Interviewer: The target is glutaredoxin from Acidobacteriota, and the binder is a nanobody. Both chains are numbered sequentially.
Target sequence: MQSSSHIGDNTPMELLVYSADWCRDCREAKRFLATHSIPYTEINIETTPGAADKVIAQTGKRGIPQFVLDGKWIQPYKPGQGFLHDEMSALFGVNANK
Starting nanobody sequence: QVQLVESGGGLVQAGGSLRLSCAASGSTSIIDLMGWYRQAPGKQRDFLAVITSDEEPYYADSVKGRFTISRDNAKNTAYLQMNSLKVEDTAVYYCAADVNDYDIFEYWGQGTQVTVSS

Folding the sequences together gives this model.
């Protein structure tokens, strides 16, 4: 049986970030992605019709930011803690302290 | 547990101004986010403006320069100053609040009608 897919094929990783300009954790998430040169497409919940409803439907929660990495929904923050820098560094394989 | 009551709506001629107020009750702390939205009949709800507890405002492009959001944290009250009103601004205006750092608003007022006549 042949292995048919893995990260590193010529297909680029697709990352969507559900956010709003006034959201502090969203700004921290975007700063993290920029610092590590991780490309993403921003979906602003106030300018994209239905985006907030989709967050609620997919996650069962009213919280942003949300990452959608190759179609998988990932919550990159925790209420009360903010952006999960160490966990996201591990997820993307980047150095948390640099 | 949080109740929001909008006031200040009414009939105004195009080019005129109105100031809306949103009084929040039922919270013992400063409300994290307060925002203004509007909905015309048969249309989706439109985002207008949000203001943080630190009084940092954010605006939709469609109203930037004409509308100003502000708040009085001692009163847990948000305001929307609407200048240079157009017929297209006719809608029910809703206040929204986020008290638990969710960022997608949970609490909404009953709405206040704004009607702009030509």
């Amino acid at each position: 049986m042949q292995s048919s897919s893995h990260i590193g094929d010529n297909t680029p990783m697709e990352l969507l970030v559900y956010s709003a300009d006034w959201c502090r954790d969203c700004r921290e998430a975007k700063r993290f992605l920029a610092t590590h040169s991780i490309p993403y497409t921003e979906i602003n919940i106030e300018t994209t019709p239905g985006a907030a409803d989709k967050v609620i439907a997919q996650t069962g929660k009213r919280g942003i930011p949300q990452f959608v990495l190759d179609g998988k929904w990932i919550q990159p923050y925790k209420p009360g803690q903010g952006f999960l820098h160490d966990e996201m560094s591990a997820l993307f394989g980047v150095n948390a302290n640099k | 547990q949080v109740q929001l009551v909008e006031s200040g709506g009414g009939l105004v001629q195009a080019g005129g101004s109105l100031r809306l107020s949103c009084a929040a009750s039922g919270s013992t702390s400063i409300i994290d986010l307060m925002g203004w939205y509007r909905q015309a009949p048969g249309k989706q709800r439109d985002f207008l403006a949000v203001i943080t507890s630190d009084e940092e405002p954010y605006y939709a492009d469609s109203v930037k320069g004409r509308f100003t959001i502000s708040r009085d944290n001692a009163k847990n009250t948000a305001y929307l100053q609407m200048n240079s009103l157009k017929v297209e601004d006719t809608a029910v205006y809703y206040c929204a609040a986020d008290v638990n750092d969710y960022d997608i608003f949970e609490y909404w007022g009953q709405g206040t009608q704004v009607t702009v006549s030509s």
All structures and effects here are computed from modelled interfaces; none has been measured in an experiment.

Interviewer: I'd welcome your opinion on whether Y58V, in CDR2, pushes the predicted affinity of the binder up or down.

Designer: Down, by the prediction, so the starting design stays the reference. The binder's Tyr58 lies against the target's Asp21 and Trp22 and hydrogen-bonds to its Arg27. Val58 keeps only the Trp22 contact. The likely reason is size: valine is too small to cover what the tyrosine ring covers.

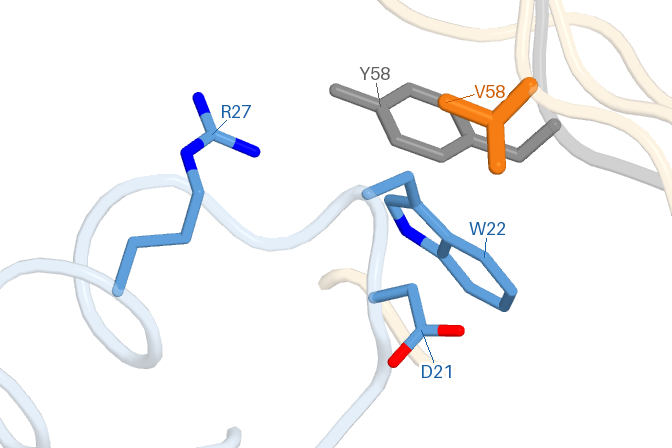
Close-up of Y58V with the target's Asp21, Trp22 and Arg27; the old side chain is gray, the new one orange and the target's residues blue. Dashes in these pictures mark polar contacts in a single prediction; only those that persist from model to model count as bonds in the text.

Interviewer: Next come three changes in CDR3: D101S, D103E and E106Q. Is this mutant predicted to be harmful or helpful to the complex with the target?

Designer: Helpful, so it becomes the reference. The binder's Asp101 sits near the target's Asp25, a like charge, and Ser101 removes that charge without making a steady contact. Residue 103 moves from the target's Trp22, Cys23 and Ile64 to Arg62 and Gly63, while Gln106 stays against Arg62 as Glu106 did. The unchanged Tyr102 leaves Arg62 for Trp22 and Arg24, with a hydrogen bond to Arg24. Less repulsion at Asp25 may contribute, but the three changes can't be separated.

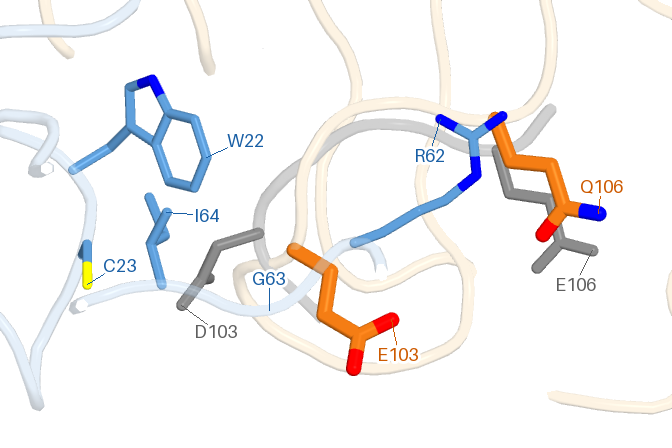
Close-up of D103E and E106Q with the target's Trp22, Cys23, Arg62, Gly63 and Ile64.

Interviewer: Would a mutant with Y58G and F105M be predicted to bind better or worse than the reference?

Designer: Far worse than the reference, which stays. Tyr58 has the contacts described earlier, and Phe105 in CDR3 offers a backbone hydrogen bond to the target's Arg62. Neither new residue is placed reliably in the model, so their contacts can't be read. Glycine has no side chain to lay over Trp22, which probably hurts, though the share due to F105M is unknown.

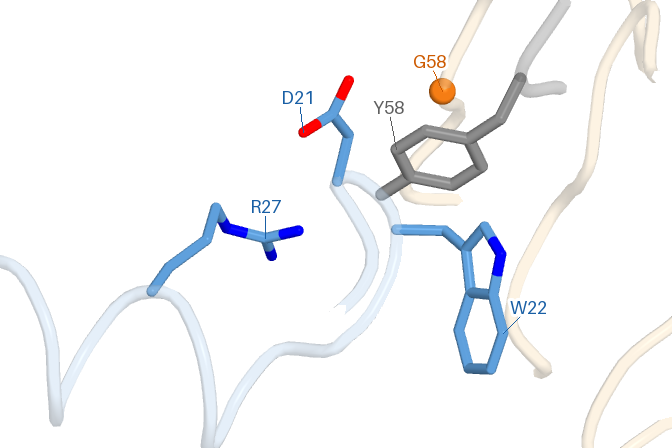
Close-up of Y58G with the target's Asp21, Trp22 and Arg27.

Interviewer: Describe the change in predicted affinity resulting from Y58F, I104V and F105L together.

Designer: Predicted affinity falls, and the reference is kept. Phe58 still covers Asp21 and Trp22 but loses the hydrogen bond to Arg27. The binder's Ile104 had been buried among the target's Ile45, Ala52, Val55, Ile56, Arg62 and Ile64, and paired with Arg62 through the backbone; Val104 meets only Gly63. Leu105 rests on Trp22 without the backbone bond to Arg62. The whole binder shifts, and Tyr102 swaps Trp22 and Arg24 for Pro79 and Gly80. Losing the greasy contacts of Ile104 is a plausible cause, but the trio can't be untangled.

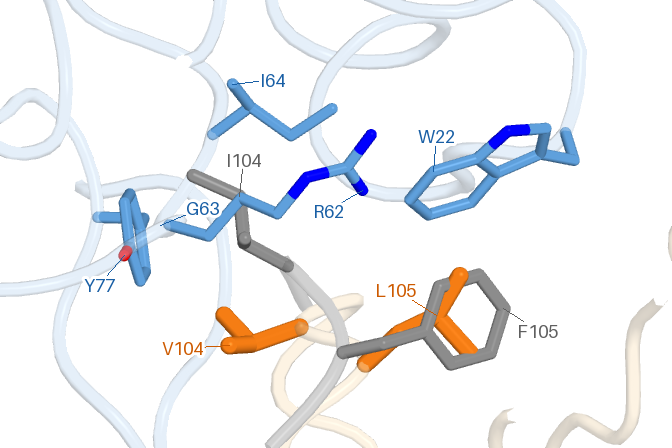
Close-up of I104V and F105L, with the old binder laid onto the new pose and the target's Trp22, Arg62, Gly63, Ile64 and Tyr77 shown.

Interviewer: Does combining P57T with Y58F sacrifice predicted binding strength?

Designer: No, predicted strength improves, and this mutant becomes the reference. Residue 57 has no steady contact before or after. Phe58 keeps its hold on Asp21 and Trp22 while giving up the hydrogen bond to Arg27. The binder's neighboring Glu56 now forms a salt bridge with that arginine, which may more than compensate. Which of the two changes matters more is unresolved.

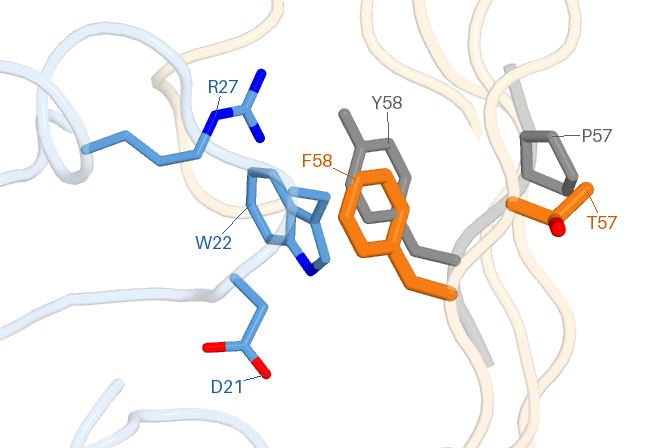
Close-up of P57T and Y58F with the target's Asp21, Trp22 and Arg27.

Interviewer: I'd welcome your opinion on whether Q106W pushes predicted affinity up or down.

Designer: Down, and by a large margin, so the reference stands. Both Gln106 and Trp106 lie against the target's Arg62. With tryptophan, the binder's Phe47 gains contact with Trp22, but Phe105 loses its backbone hydrogen bond to Arg62. The bulk of tryptophan probably disturbs the loop here.

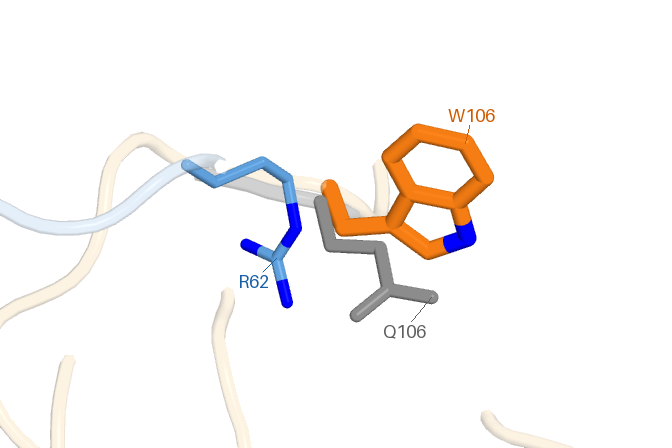
Close-up of Q106W with the target's Arg62.

Interviewer: Is I104V, now on its own, predicted to be harmful or helpful to the complex?

Designer: Harmful, and strongly so; the reference is unchanged. Val104 keeps the backbone pairing with Arg62 and the contact with Ile64, and it adds Trp22. It loses Ile45, Ala52, Val55 and Ile56, along with its side-chain packing against Arg62. The binder's Gln44, Glu103 and Gln106 also lose contacts. Valine is one carbon shorter than isoleucine, so it likely fills this greasy pocket less well.

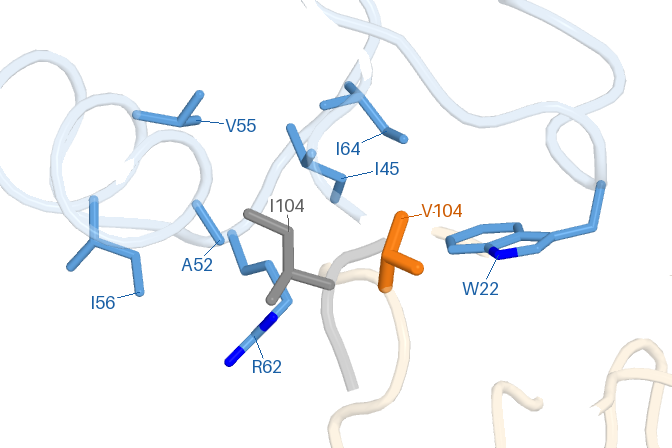
Close-up of I104V with the target's Trp22, Ile45, Ala52, Val55, Ile56, Arg62 and Ile64.

Interviewer: Would the Y102S mutant be predicted to bind better or worse than the reference?

Designer: Better than the reference, so it takes over that role. In the current pose Tyr102 only leans on the target's Cys23. Ser102 hydrogen-bonds to both the side chain and the backbone of Asp25, and pairs with Ile64 through the backbone. Phe47 also gains contact with Trp22, while Ile104 gives up Ile45. A small polar side chain seems to suit the acidic Asp25.

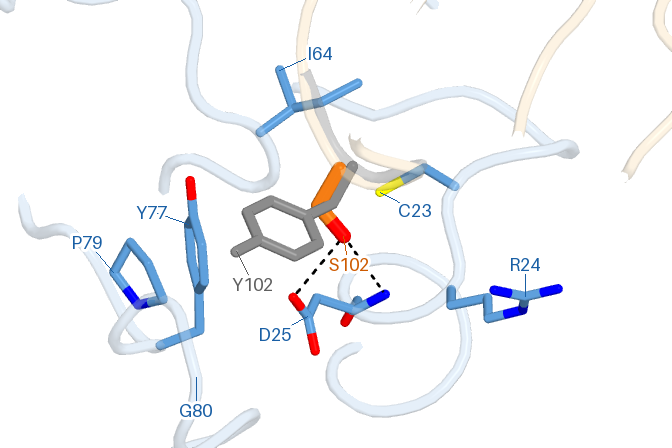
Close-up of Y102S with the target's Cys23, Arg24, Asp25, Ile64, Tyr77, Pro79 and Gly80.

Interviewer: Describe the change in predicted affinity resulting from F105L plus Q106G.

Designer: Predicted affinity holds steady, and the reference is retained. Leu105 still covers Trp22, as Phe105 does, but the backbone hydrogen bond to Arg62 goes. Gly106 just grazes Arg62, where Gln106 lay against it. Leucine's own greasy surface may be enough for Trp22.

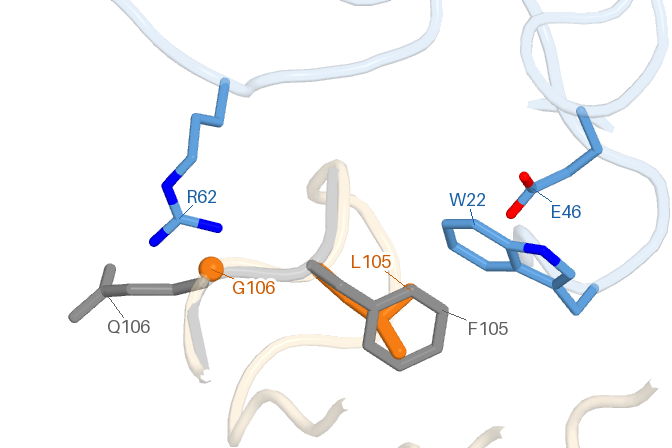
Close-up of F105L and Q106G with the target's Trp22, Glu46 and Arg62.

Interviewer: Does a mutant with V50F, T52Q and E103Y sacrifice predicted binding strength?

Designer: Yes, a great deal of it, so the reference stays. On paper the contacts look rich. Phe50 still meets Trp22, and Gln52 hydrogen-bonds to Arg24, which Thr52 hardly reached. Tyr103 leaves Arg62 for Trp22, Cys23, Asp25 and Ile64, with a hydrogen bond to Asp25. Against that, Ser102 loses its hydrogen bond to the backbone of Asp25, and Phe47 loses Glu46. These losses look too modest to explain so large a drop, and no single change can be blamed.

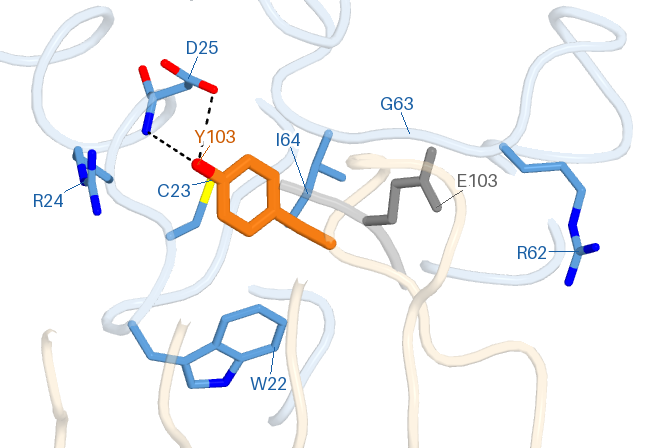
Close-up of E103Y with the target's Trp22, Cys23, Arg24, Asp25, Arg62, Gly63 and Ile64.

Interviewer: I'd welcome your opinion on whether I104T pushes predicted affinity up or down.

Designer: Down, again by a wide margin, with the reference kept. Ile104 nestles among Ala52, Val55, Ile56, Arg62 and Ile64. Thr104 merely skims Arg62, Gly63 and Ile64, and loses the backbone pairing with Arg62. The pose shifts, and Ser102 lets go of Asp25. Threonine is smaller and more polar, a likely poor match for a greasy pocket.

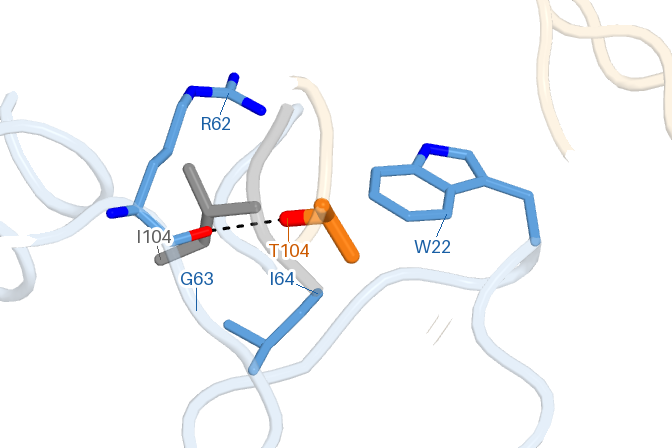
Close-up of I104T, with the old binder laid onto the new pose and the target's Trp22, Arg62, Gly63 and Ile64 shown.

Interviewer: Is the pair D32E, in CDR1, and D98S, in CDR3, predicted to be harmful or helpful?

Designer: Helpful, and this mutant becomes the reference. The contacts don't explain why. Asp32 had a salt bridge with the target's Arg24, and Glu32 has no steady contact. Residue 98 has none before or after. Nor can the two changes be told apart.

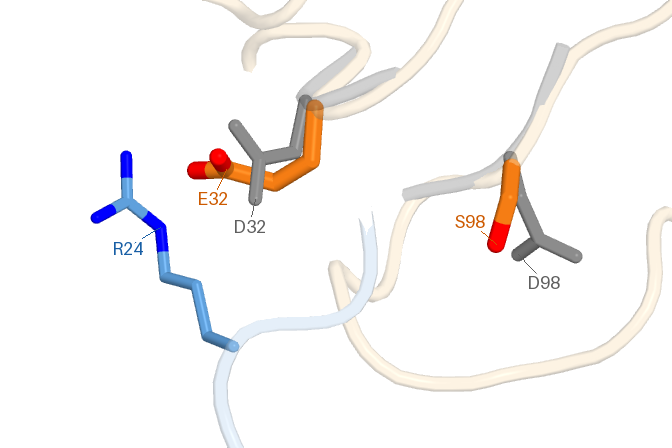
Close-up of D32E and D98S with the target's Arg24.

Interviewer: Would I104Q be predicted to bind better or worse than the reference?

Designer: Worse than the reference, which remains in place. Gln104 keeps the backbone pairing with Arg62, adds a hydrogen bond to the backbone of Ala52 and touches Ile45, but it gives up Val55 and Ile64. Glu103 and Phe105 also lose their contacts with Arg62. The new hydrogen bond probably doesn't repay the cost of placing a polar group among greasy neighbors.

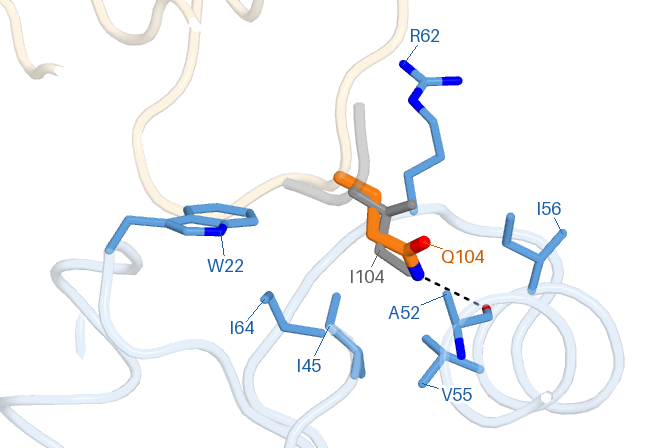
Close-up of I104Q with the target's Trp22, Ile45, Ala52, Val55, Ile56, Arg62 and Ile64.

Interviewer: Describe the change in predicted affinity resulting from D54Y with E103Y.

Designer: Predicted affinity falls, so the reference holds. Asp54 in CDR2 had only a glancing contact with Arg24, and Tyr54 has none that lasts. Tyr103 gathers many contacts, including Trp22, Tyr77 and hydrogen bonds to Asp25. Yet Glu56 loses its salt bridge with Arg27, and Ser101 loses its backbone pairing with Arg24. Removing two acids near the target's arginines may cost more than the tyrosines return, though the changes came together.

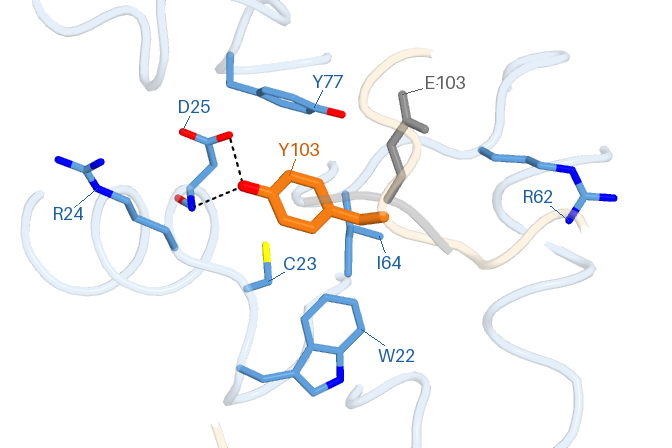
Close-up of E103Y with the target's Trp22, Cys23, Arg24, Asp25, Arg62, Ile64 and Tyr77.

Interviewer: Does the trio L33F, S102K and I104Q sacrifice predicted binding strength?

Designer: Yes, heavily, and the reference is untouched. Phe33 in CDR1 still covers Trp22, as Leu33 does. Lys102 replaces serine's hydrogen bonds with a salt bridge to Asp25 and keeps the backbone pairing with Ile64. Gln104 hydrogen-bonds to the backbone of Ala52 and Arg62 but loses Val55, Ile56 and Ile64. Ser101 also loses Arg24. I104Q is predicted to hurt by itself, so it likely contributes; the other two shares are unknown.

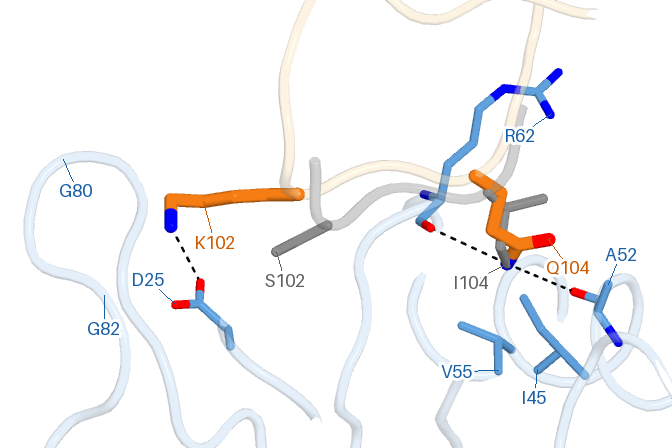
Close-up of S102K and I104Q with the target's Asp25, Ile45, Ala52, Val55, Arg62, Gly80 and Gly82.

Interviewer: I'd welcome your opinion on whether L33S and F58G together push predicted affinity up or down.

Designer: Far down, so the reference is still the D32E and D98S mutant. Leu33 covers Trp22, and Phe58 covers Trp22 and Asp21; Ser33 and Gly58 hold neither steadily. Ser101 loses Arg24 as well. Stripping two greasy side chains from around Trp22 is the probable cause, without a way to divide the blame.

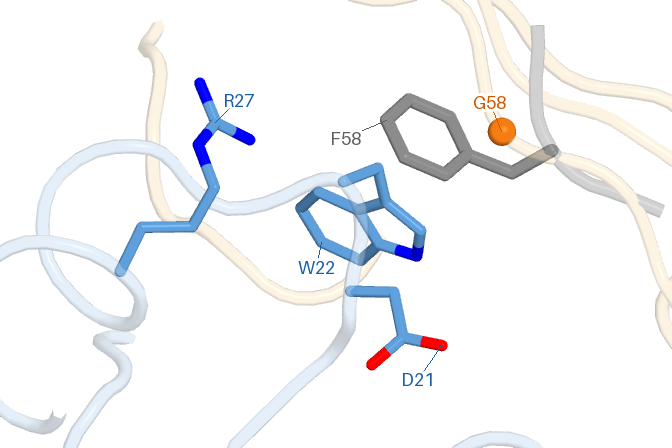
Close-up of F58G with the target's Asp21, Trp22 and Arg27.

Interviewer: Which design stands as the overall best, then?

Designer: That reference, predicted to be far better than the starting design. It carries D32E, P57T, Y58F, D98S, D101S, Y102S, D103E and E106Q.
Final nanobody sequence: QVQLVESGGGLVQAGGSLRLSCAASGSTSIIELMGWYRQAPGKQRDFLAVITSDEETFYADSVKGRFTISRDNAKNTAYLQMNSLKVEDTAVYYCAASVNSSEIFQYWGQGTQVTVSS

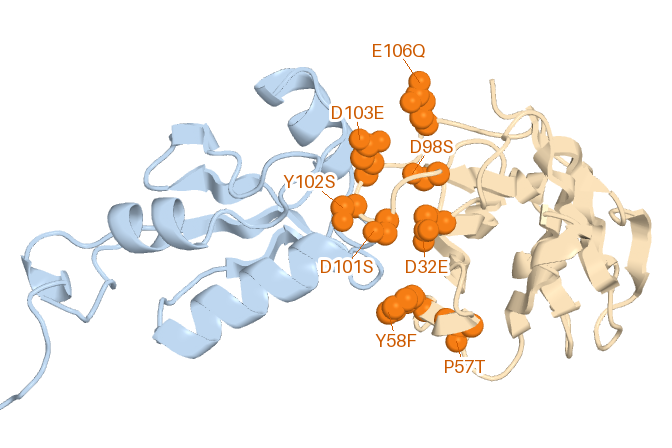
The whole final complex, with the target pale blue, the binder pale orange and the side chains that differ from the start as orange spheres.

Interviewer: What does this target want from a binder?

Designer: The predictions favor isoleucine at binder position 104 above all. It fills the greasy pocket formed by the target's Ala52, Val55, Ile56 and Ile64, and valine, threonine and glutamine each look worse there when tried alone.

Around the target's Trp22, they favor greasy cover from Leu33, Val50, Phe58 and Phe105. Position 58 seems to want an aromatic ring: valine alone is predicted to weaken binding, and glycine appears only in combinations that do badly. Leucine at 105 looks tolerable alongside Q106G.

Near Asp25, a small polar Ser102 is favored over tyrosine. An acid at 101 is best avoided, though that lesson comes from a combined mutant. Near Arg27 and Arg62, Glu56 and Glu103 look worth keeping; tyrosine at 103 appears only in losing combinations, despite its many contacts. At 106, glutamine suits and tryptophan should be avoided.

The benefit of D32E with D98S remains unexplained, so I'd draw no rule from it.